Student: The target is a RING-type domain-containing protein from Bacteroidota.

Target sequence: MAEVRIACPKCDWEPDGKPYWSCTCGHVWNTFDTGGRCPACKKQWEWTQCVVHAGGCLAMSPHLDWYRGLDEWLEEEISKIEVIVETS

Starting minibinder: SKKALAKQILDILKNGGFGDKKAPKPVPAGENASSSKTKAEALKKGIKNFLKILRRYAVKIIRELKS

Co-folded model of the target and the binder:
């Protein structure tokens, strides 16, 4: 029921699916395809910088903050998780 | 409450995650972008993958809080 969308937490820029981000290993990808993990070297990136030249800004924000509506989604999901934890 | 627990879980993942506050560098404005997917398709896939991962972490955190 709760919908989650991806937008910069500072300027609300919405990624368009293009591979805007480069890892220190040289791989270029769309970080939102993988939740921040480089698919080549497997490095997990906890922060994501916005893309000013694509219409965003210069802010660097926690990757989690890009997922709008995440707290509402997690609130609903917790009810299911607590049932699982209680029965184990 | 569930709202408070959700906030606590997200705070833990933001603050207690991996140590470096570093982000992958945005590539310069260039011509090497390929778009074999629509914007909606790409965003939907990314959201689905991320929520799956987040749920696994949330289960682990809730178990630790209840232990």
């Amino acid at each position: 029921m709760a919908e989650v969308r991806i937008a910069c937490p500072k300027c609300d820029w919405e990624p368009d699916g293009k591979p805007y981000w480069s890892c220190t290993c040289g791989h270029v990808w769309n970080t939102f395809d993988t939740g921040g993990r480089c698919p080549a070297c497997k490095k997990q990136w906890e922060w994501t910088q916005c893309v000013v030249h694509a219409g965003g800004c210069l802010a660097m924000s926690p990757h989690l903050d890009w997922y709008r509506g995440l707290d509402e989604w997690l609130e609903e999901e917790i009810s299911k998780i607590e049932v699982i934890v209680e029965t184990s | 409450s569930k709202k408070a627990l959700a906030k606590q879980i997200l705070d833990i993942l933001k603050n207690g995650g991996f140590g470096d506050k570093k982000a992958p560098k945005p590539v310069p404005a260039g011509e090497n972008a390929s778009s074999s997917k629509t914007k909606a398709e790409a965003l939907k896939k990314g959201i689905k993958n991320f929520l799956k991962i987040l749920r696994r972490y949330a289960v682990k955190i809730i178990r630790e809080l209840k232990s």

Tutor: Every structure and every effect on binding here is a computed prediction, not a measurement.

Student: What happens with serine in place of the binder's Lys22 and aspartate in place of its Ser34?

Tutor: Predicted affinity is essentially unchanged, so the starting design remains the template. Both loop residues only graze the target to begin with. Ser22 settles against target Trp45, while Asp34 finds no lasting partner.

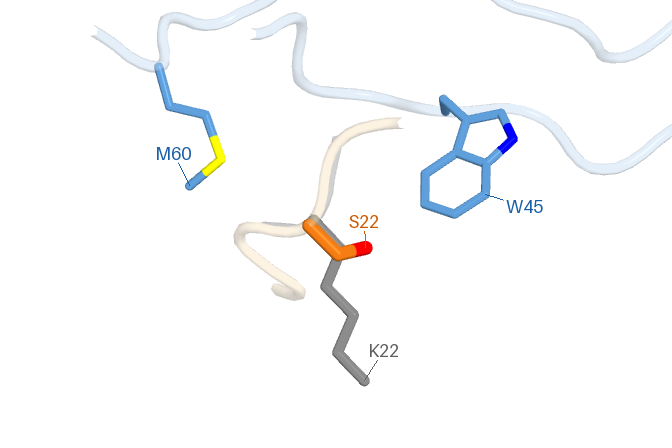
Serine in place of Lys22 near target Trp45 and Met60, with the old side chain gray, the new one orange and target residues blue. Here and below, any dashes link polar atoms that lie close in one sampled model; the description keeps to bonds found in a majority of the models.

Student: And methionine in place of Lys25, with threonine in place of Ala42?

Tutor: These mutations are predicted to be harmless, but are not kept. Loop position 25 hydrogen-bonds to target Ser22 through its backbone, which methionine does equally well. Thr42, in the second helix, reaches target Gly17 without evident benefit.

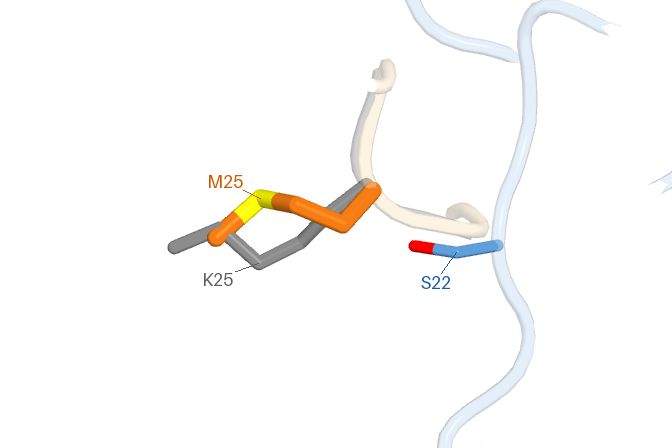
Methionine in place of Lys25, beside target Ser22.

Student: What about isoleucine in place of Ala42 and leucine in place of Phe50?

Tutor: This mutant is predicted to improve binding and becomes the template. Ile42 rests on target Gly17, which alanine hardly reached. Leu50, in the same helix, keeps phenylalanine's contacts with target Leu64, Tyr67 and Leu70, so this hydrophobic patch apparently needs no aromatic partner. Either mutation could be responsible.

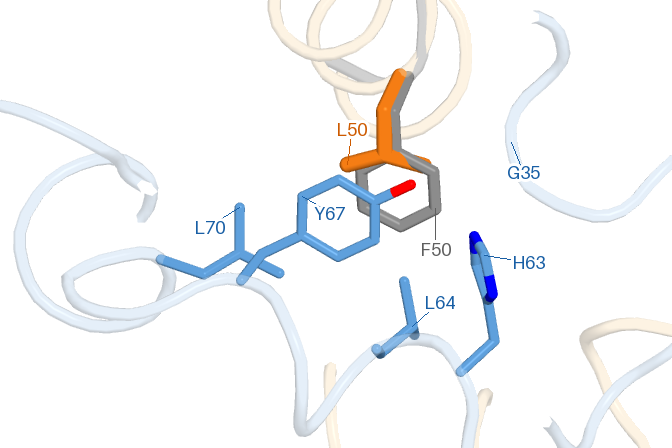
Leucine in place of Phe50, among target Leu64, Tyr67 and Leu70.

Student: Glycine in place of Ala23, and leucine in place of Lys39?

Tutor: Predicted affinity is lower, so the template stands. In the loop, Ala23 nestles against target Trp47, Thr48 and Met60, whereas glycine, lacking the methyl group, scarcely meets that surface. Leu39, in the second helix, still touches target Asp16 but offers the acid no positive charge. Both changes could cost something.

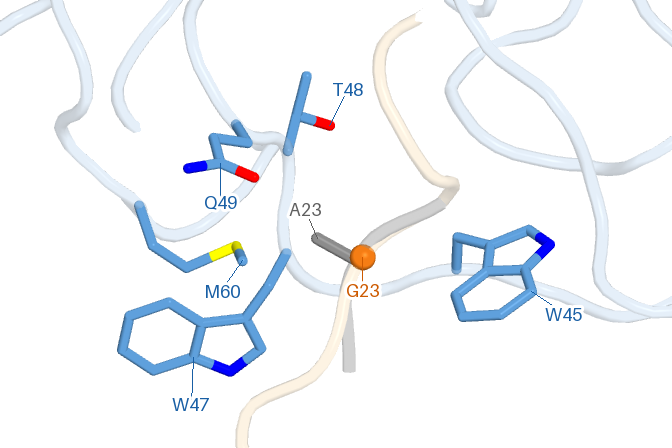
Glycine in place of Ala23, near target Trp47, Thr48 and Met60.

Student: How about methionine in place of Gly16 and arginine in place of Lys21?

Tutor: No real change in binding is predicted, and neither is adopted. Arg21 lies against target Trp47 as lysine did, both being long, positive side chains suited to an aromatic ring. Met16 loses this loop position's backbone hydrogen bond to target Glu46, a loss that seems tolerable here.

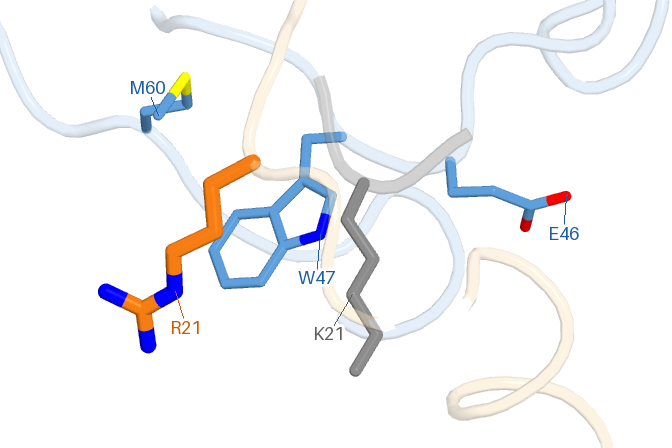
Arginine in place of Lys21, beside target Glu46, Trp47 and Met60.

Student: Methionine in place of Ile9, with glutamine in place of Arg63?

Tutor: The pair is predicted to destabilize the complex severely and is dropped. Met9, in the first helix, still meets target Leu74 and Ile78, though its flexible chain may fit less snugly. Gln63, near the end of the second helix, loses arginine's contact with target Val85. Their shares of the loss cannot be separated.

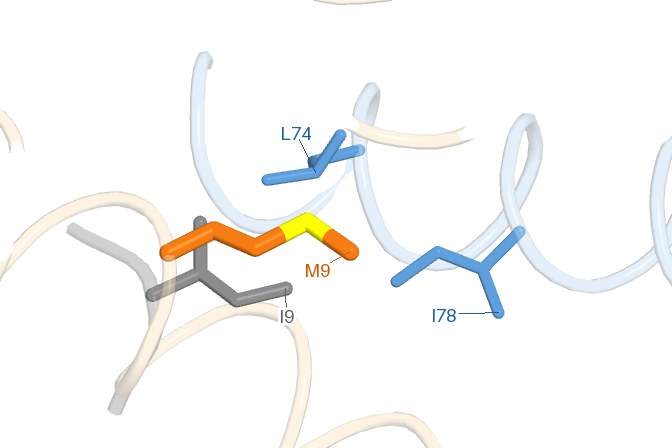
Methionine in place of Ile9, facing target Leu74 and Ile78.

Student: What of alanine in place of Lys14 and valine in place of Ile47?

Tutor: They are expected to hurt, so the template stays. From the first helix, Lys14 lies along target Pro62 and Leu64 and forms a salt bridge with Asp65. Alanine gives up nearly all of that. Val47, in the second helix, retains target Val4 and Ile6 but loses Arg5, so both mutations thin the interface.

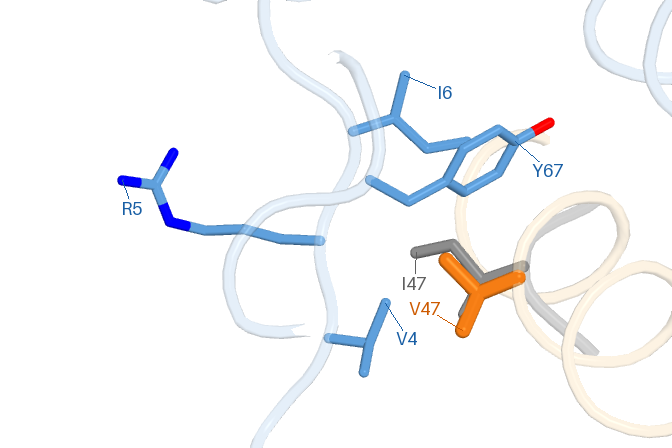
Valine in place of Ile47, near target Val4, Arg5 and Ile6.

Student: Arginine in place of Lys2, and glutamine in place of Pro26?

Tutor: The predicted effect is neutral, and neither is retained. Arg2, at the start of the first helix, touches target Ile78 as well as Ser79. In the loop, Gln26 keeps target Gln49, adds Val51 and hydrogen-bonds to the backbone of Cys50. Extra contacts need not raise predicted affinity.

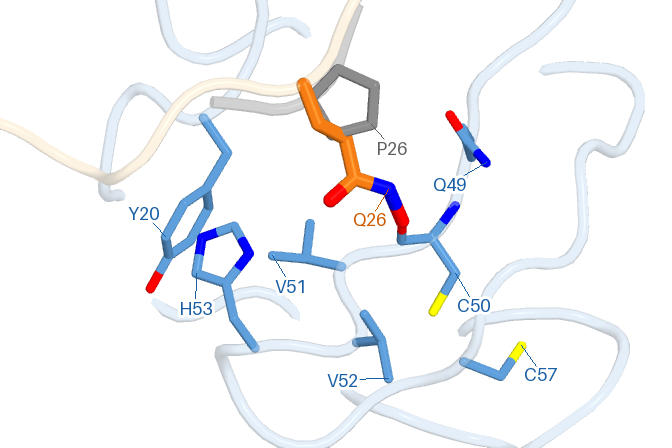
Glutamine in place of Pro26, near target Gln49, Cys50 and Val51.

Student: And lysine in place of Leu51, with isoleucine in place of Val59?

Tutor: These are predicted to stabilize the complex, and both join the template. Their partners along the second helix are unchanged: target Val4 and Trp73 for Lys51, and Ile81 for Ile59. Lysine's hydrocarbon stem can stand in for leucine, and isoleucine may fill more space than valine, but the contacts do not explain the gain.

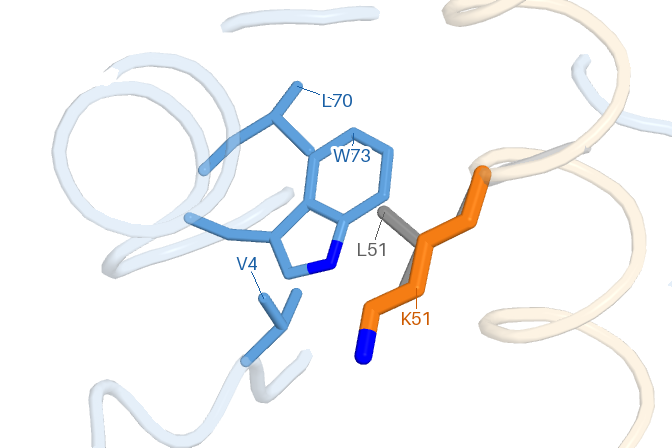
Lysine in place of Leu51, beside target Val4 and Trp73.

Student: Proline in place of Asn15, and arginine in place of Lys22?

Tutor: This mutant is predicted to impair binding and is set aside. Pro15 gains loop contacts with target Glu46, Trp47 and Pro62. However, Arg22 loses the backbone hydrogen bond to target Trp47 that lysine makes in this template, and binder Gly16 and Phe18 disengage from target Glu46. The loop may be sitting less well overall.

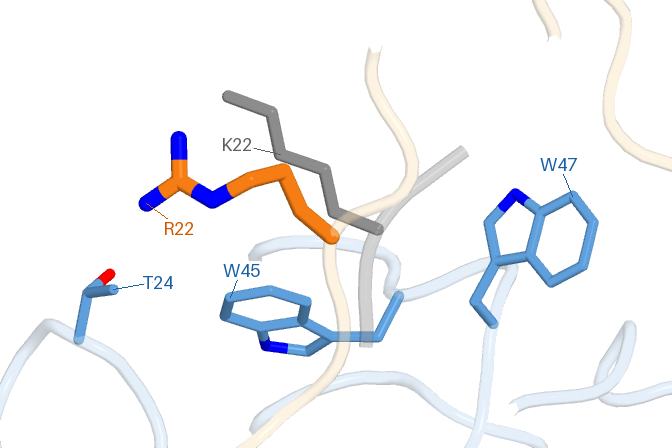
Arginine in place of Lys22, near target Thr24, Trp45 and Trp47.

Student: What about methionine in place of Lys14 and lysine in place of Gly16?

Tutor: Together they are predicted to be harmful, leaving the template as it is. Met14 touches target Gln44, Glu46, His63 and Leu64 but cannot form the salt bridge with Asp65. Lys16 loses the backbone bond to target Glu46. Since Met16 lost that bond harmlessly, the missing charge at position 14 is the likelier cause.

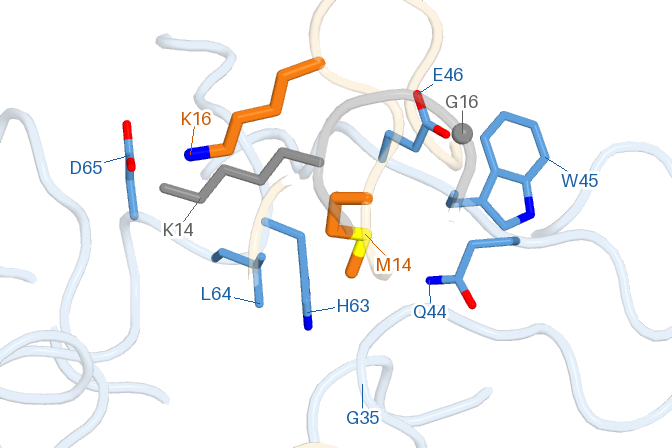
Methionine in place of Lys14 and lysine in place of Gly16 near target Glu46, Leu64 and Asp65, with the old binder laid onto the new pose.

Student: Glutamate in place of Leu13, with arginine in place of Ile59?

Tutor: Predicted affinity is far lower, and both are discarded. Glu13, in the first helix, still meets target Leu64, and Arg59 still meets target Ile81. Each puts a charge where a hydrophobic side chain faced a hydrophobic partner, probably at the cost of shedding water.

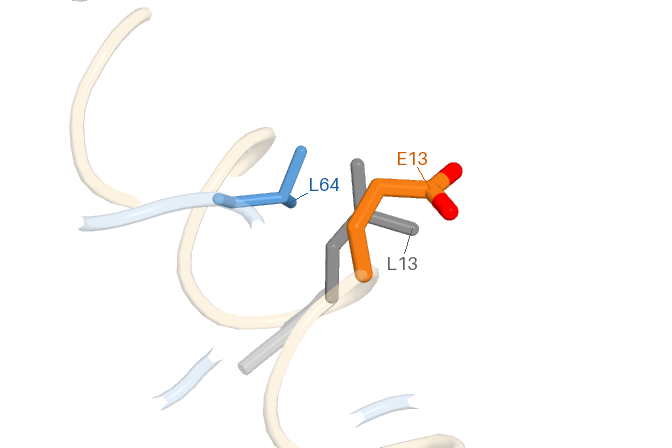
Glutamate in place of Leu13, beside target Leu64.

Student: And serine in place of Lys22, this time with arginine in place of Lys25?

Tutor: The combination is expected to help, making it the new template. Ser22 preserves the contact with target Trp45 and the backbone bond to Trp47, while Arg25 preserves backbone pairing with the target's own Ser22. These contacts leave the gain unexplained. The serine appeared in a neutral mutant earlier, but with another partner and template, so arginine cannot simply take the credit.

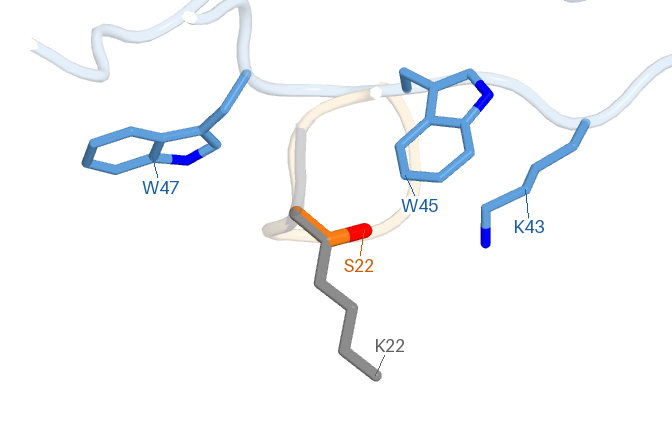
Serine in place of Lys22, near target Lys43, Trp45 and Trp47.

Student: Glutamine in place of Leu10, and glutamate in place of Asp20?

Tutor: They are expected to hurt considerably and are not carried forward. Gln10, in the first helix, loses target Asp71 and sets a polar group against Leu74. In the loop, Asp20 forms a salt bridge with target Lys43 and backbone bonds with Gln44 and Glu46. Glu20 loses these despite having the same charge, suggesting that length matters.

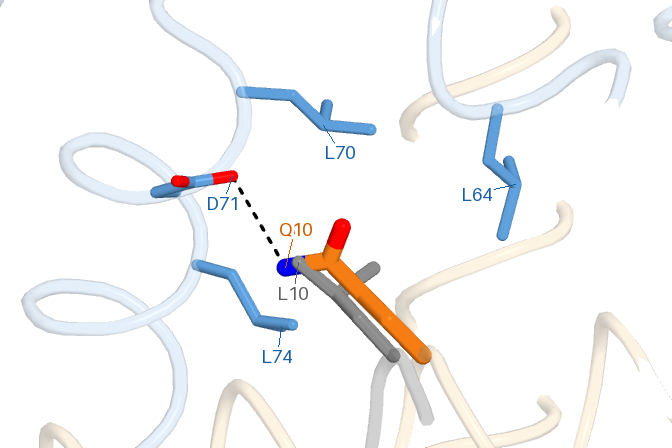
Glutamine in place of Leu10, near target Asp71 and Leu74.

Student: How about arginine in place of Ala58 and leucine in place of Ile59?

Tutor: Binding is predicted to be badly impaired, so the template holds. Ala58 lies just within reach of target Leu74 and Ile81, and Ile59 leans on Ile81. Neither replacement keeps a steady contact. Bulky arginine may displace the second helix, or leucine's different branching may fit poorly.

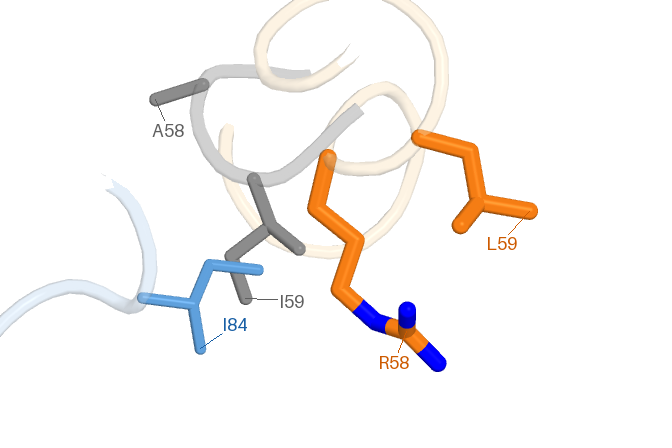
Arginine in place of Ala58 and leucine in place of Ile59 with target Ile84, the old binder laid onto the new pose.

Student: Asparagine in place of Gly16, with threonine in place of Pro28?

Tutor: These are predicted to destabilize the complex and are left out. Asn16 loses the backbone bond to target Glu46, and binder Phe18 loses target Glu46 and His63. Thr28, like proline, only brushes target His53. Given the harmless Met16 mutant, the lost bond seems an incomplete explanation, and removing proline may also loosen the loop.

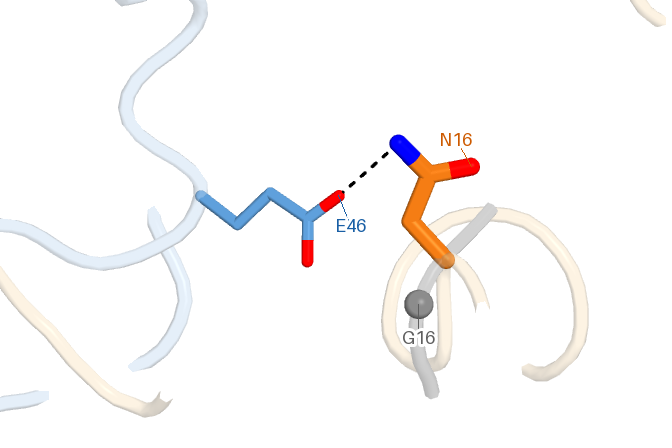
Asparagine in place of Gly16, near target Glu46.

Student: Lysine in place of Phe18, and glutamate in place of Pro24?

Tutor: The mutant has much lower predicted affinity and is rejected. Phe18 fits among target Gln44, Glu46, His63 and Leu64, all of which lysine abandons. Pro24 sits among target Trp21, Trp29 and Trp45. Glutamate loses Trp29 but adds hydrogen bonds, including to target Thr31 and Thr48. These apparently cannot make up for removing the two nonpolar rings from the loop.

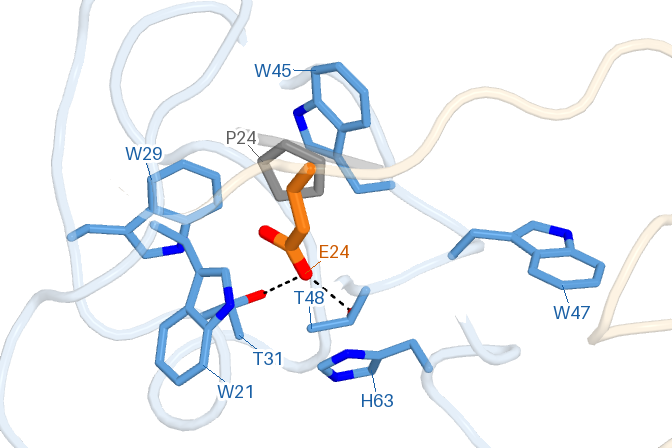
Glutamate in place of Pro24, among target Trp21, Trp29, Thr31, Trp45 and Thr48.

Student: What about arginine in place of Lys14 and serine in place of Gly46?

Tutor: They are predicted to be harmless without helping, so the template is unchanged. Arg14 gives up lysine's contacts with target Pro62 and Leu64 but forms salt bridges with Asp65 and Asp71, consistent with charge mattering here. Ser46, in the second helix, adds a hydrogen bond to the backbone of target Phe32, which glycine only skimmed.

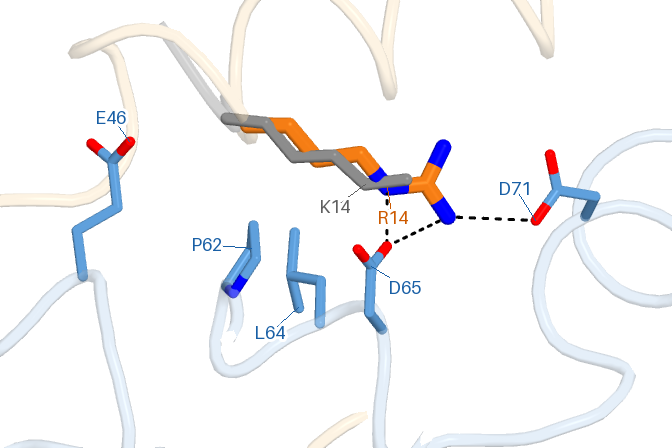
Arginine in place of Lys14, near target Asp65 and Asp71.

Student: Which design comes out best overall?

Tutor: The template carrying Ser22, Arg25, Ile42, Leu50, Lys51 and Ile59. Its predicted affinity is far higher than the starting design's, and its interface is modelled with confidence.

Final sequence: SKKALAKQILDILKNGGFGDKSAPRPVPAGENASSSKTKAEILKKGIKNLKKILRRYAIKIIRELKS

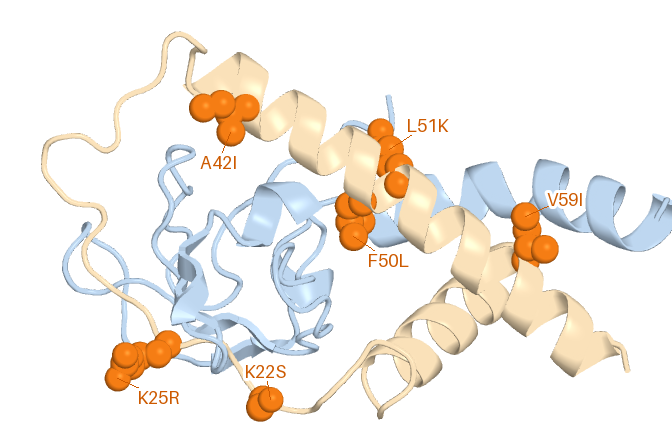
The final complex, with the target pale blue, the binder pale orange and side chains that differ from the start as orange spheres.

Student: So what does this target want from a binder?

Tutor: The predictions favor two helices covering its hydrophobic surface, though paired mutations make individual preferences tentative. Binder Ile9, Leu10 and Leu13 cover target Leu74 and Leu64, while Ile47, Leu50 and Leu54 meet target Val4, Ile6, Tyr67, Leu70 and Trp73. Binder position 59 favors a beta-branched hydrophobic residue against target Ile81, beside a small residue at 58. Long side chains suit binder positions 51 and 63, against target Trp73 and Val85, and position 14 favors a positive charge for target Asp65.

In the binder's loop, they favor aromatic Phe18, short acidic Asp20 for target Lys43, and compact Ala23 and Pro24 against the target's tryptophans. Backbone hydrogen bonds from binder positions 20, 22, 25 and 27 fasten this loop along the target.

They disfavor putting polar or charged groups at binder positions 10, 13, 18, 24 and 59, removing the charge at 14, lengthening Asp20, or trading nonpolar anchors for extra hydrogen bonds.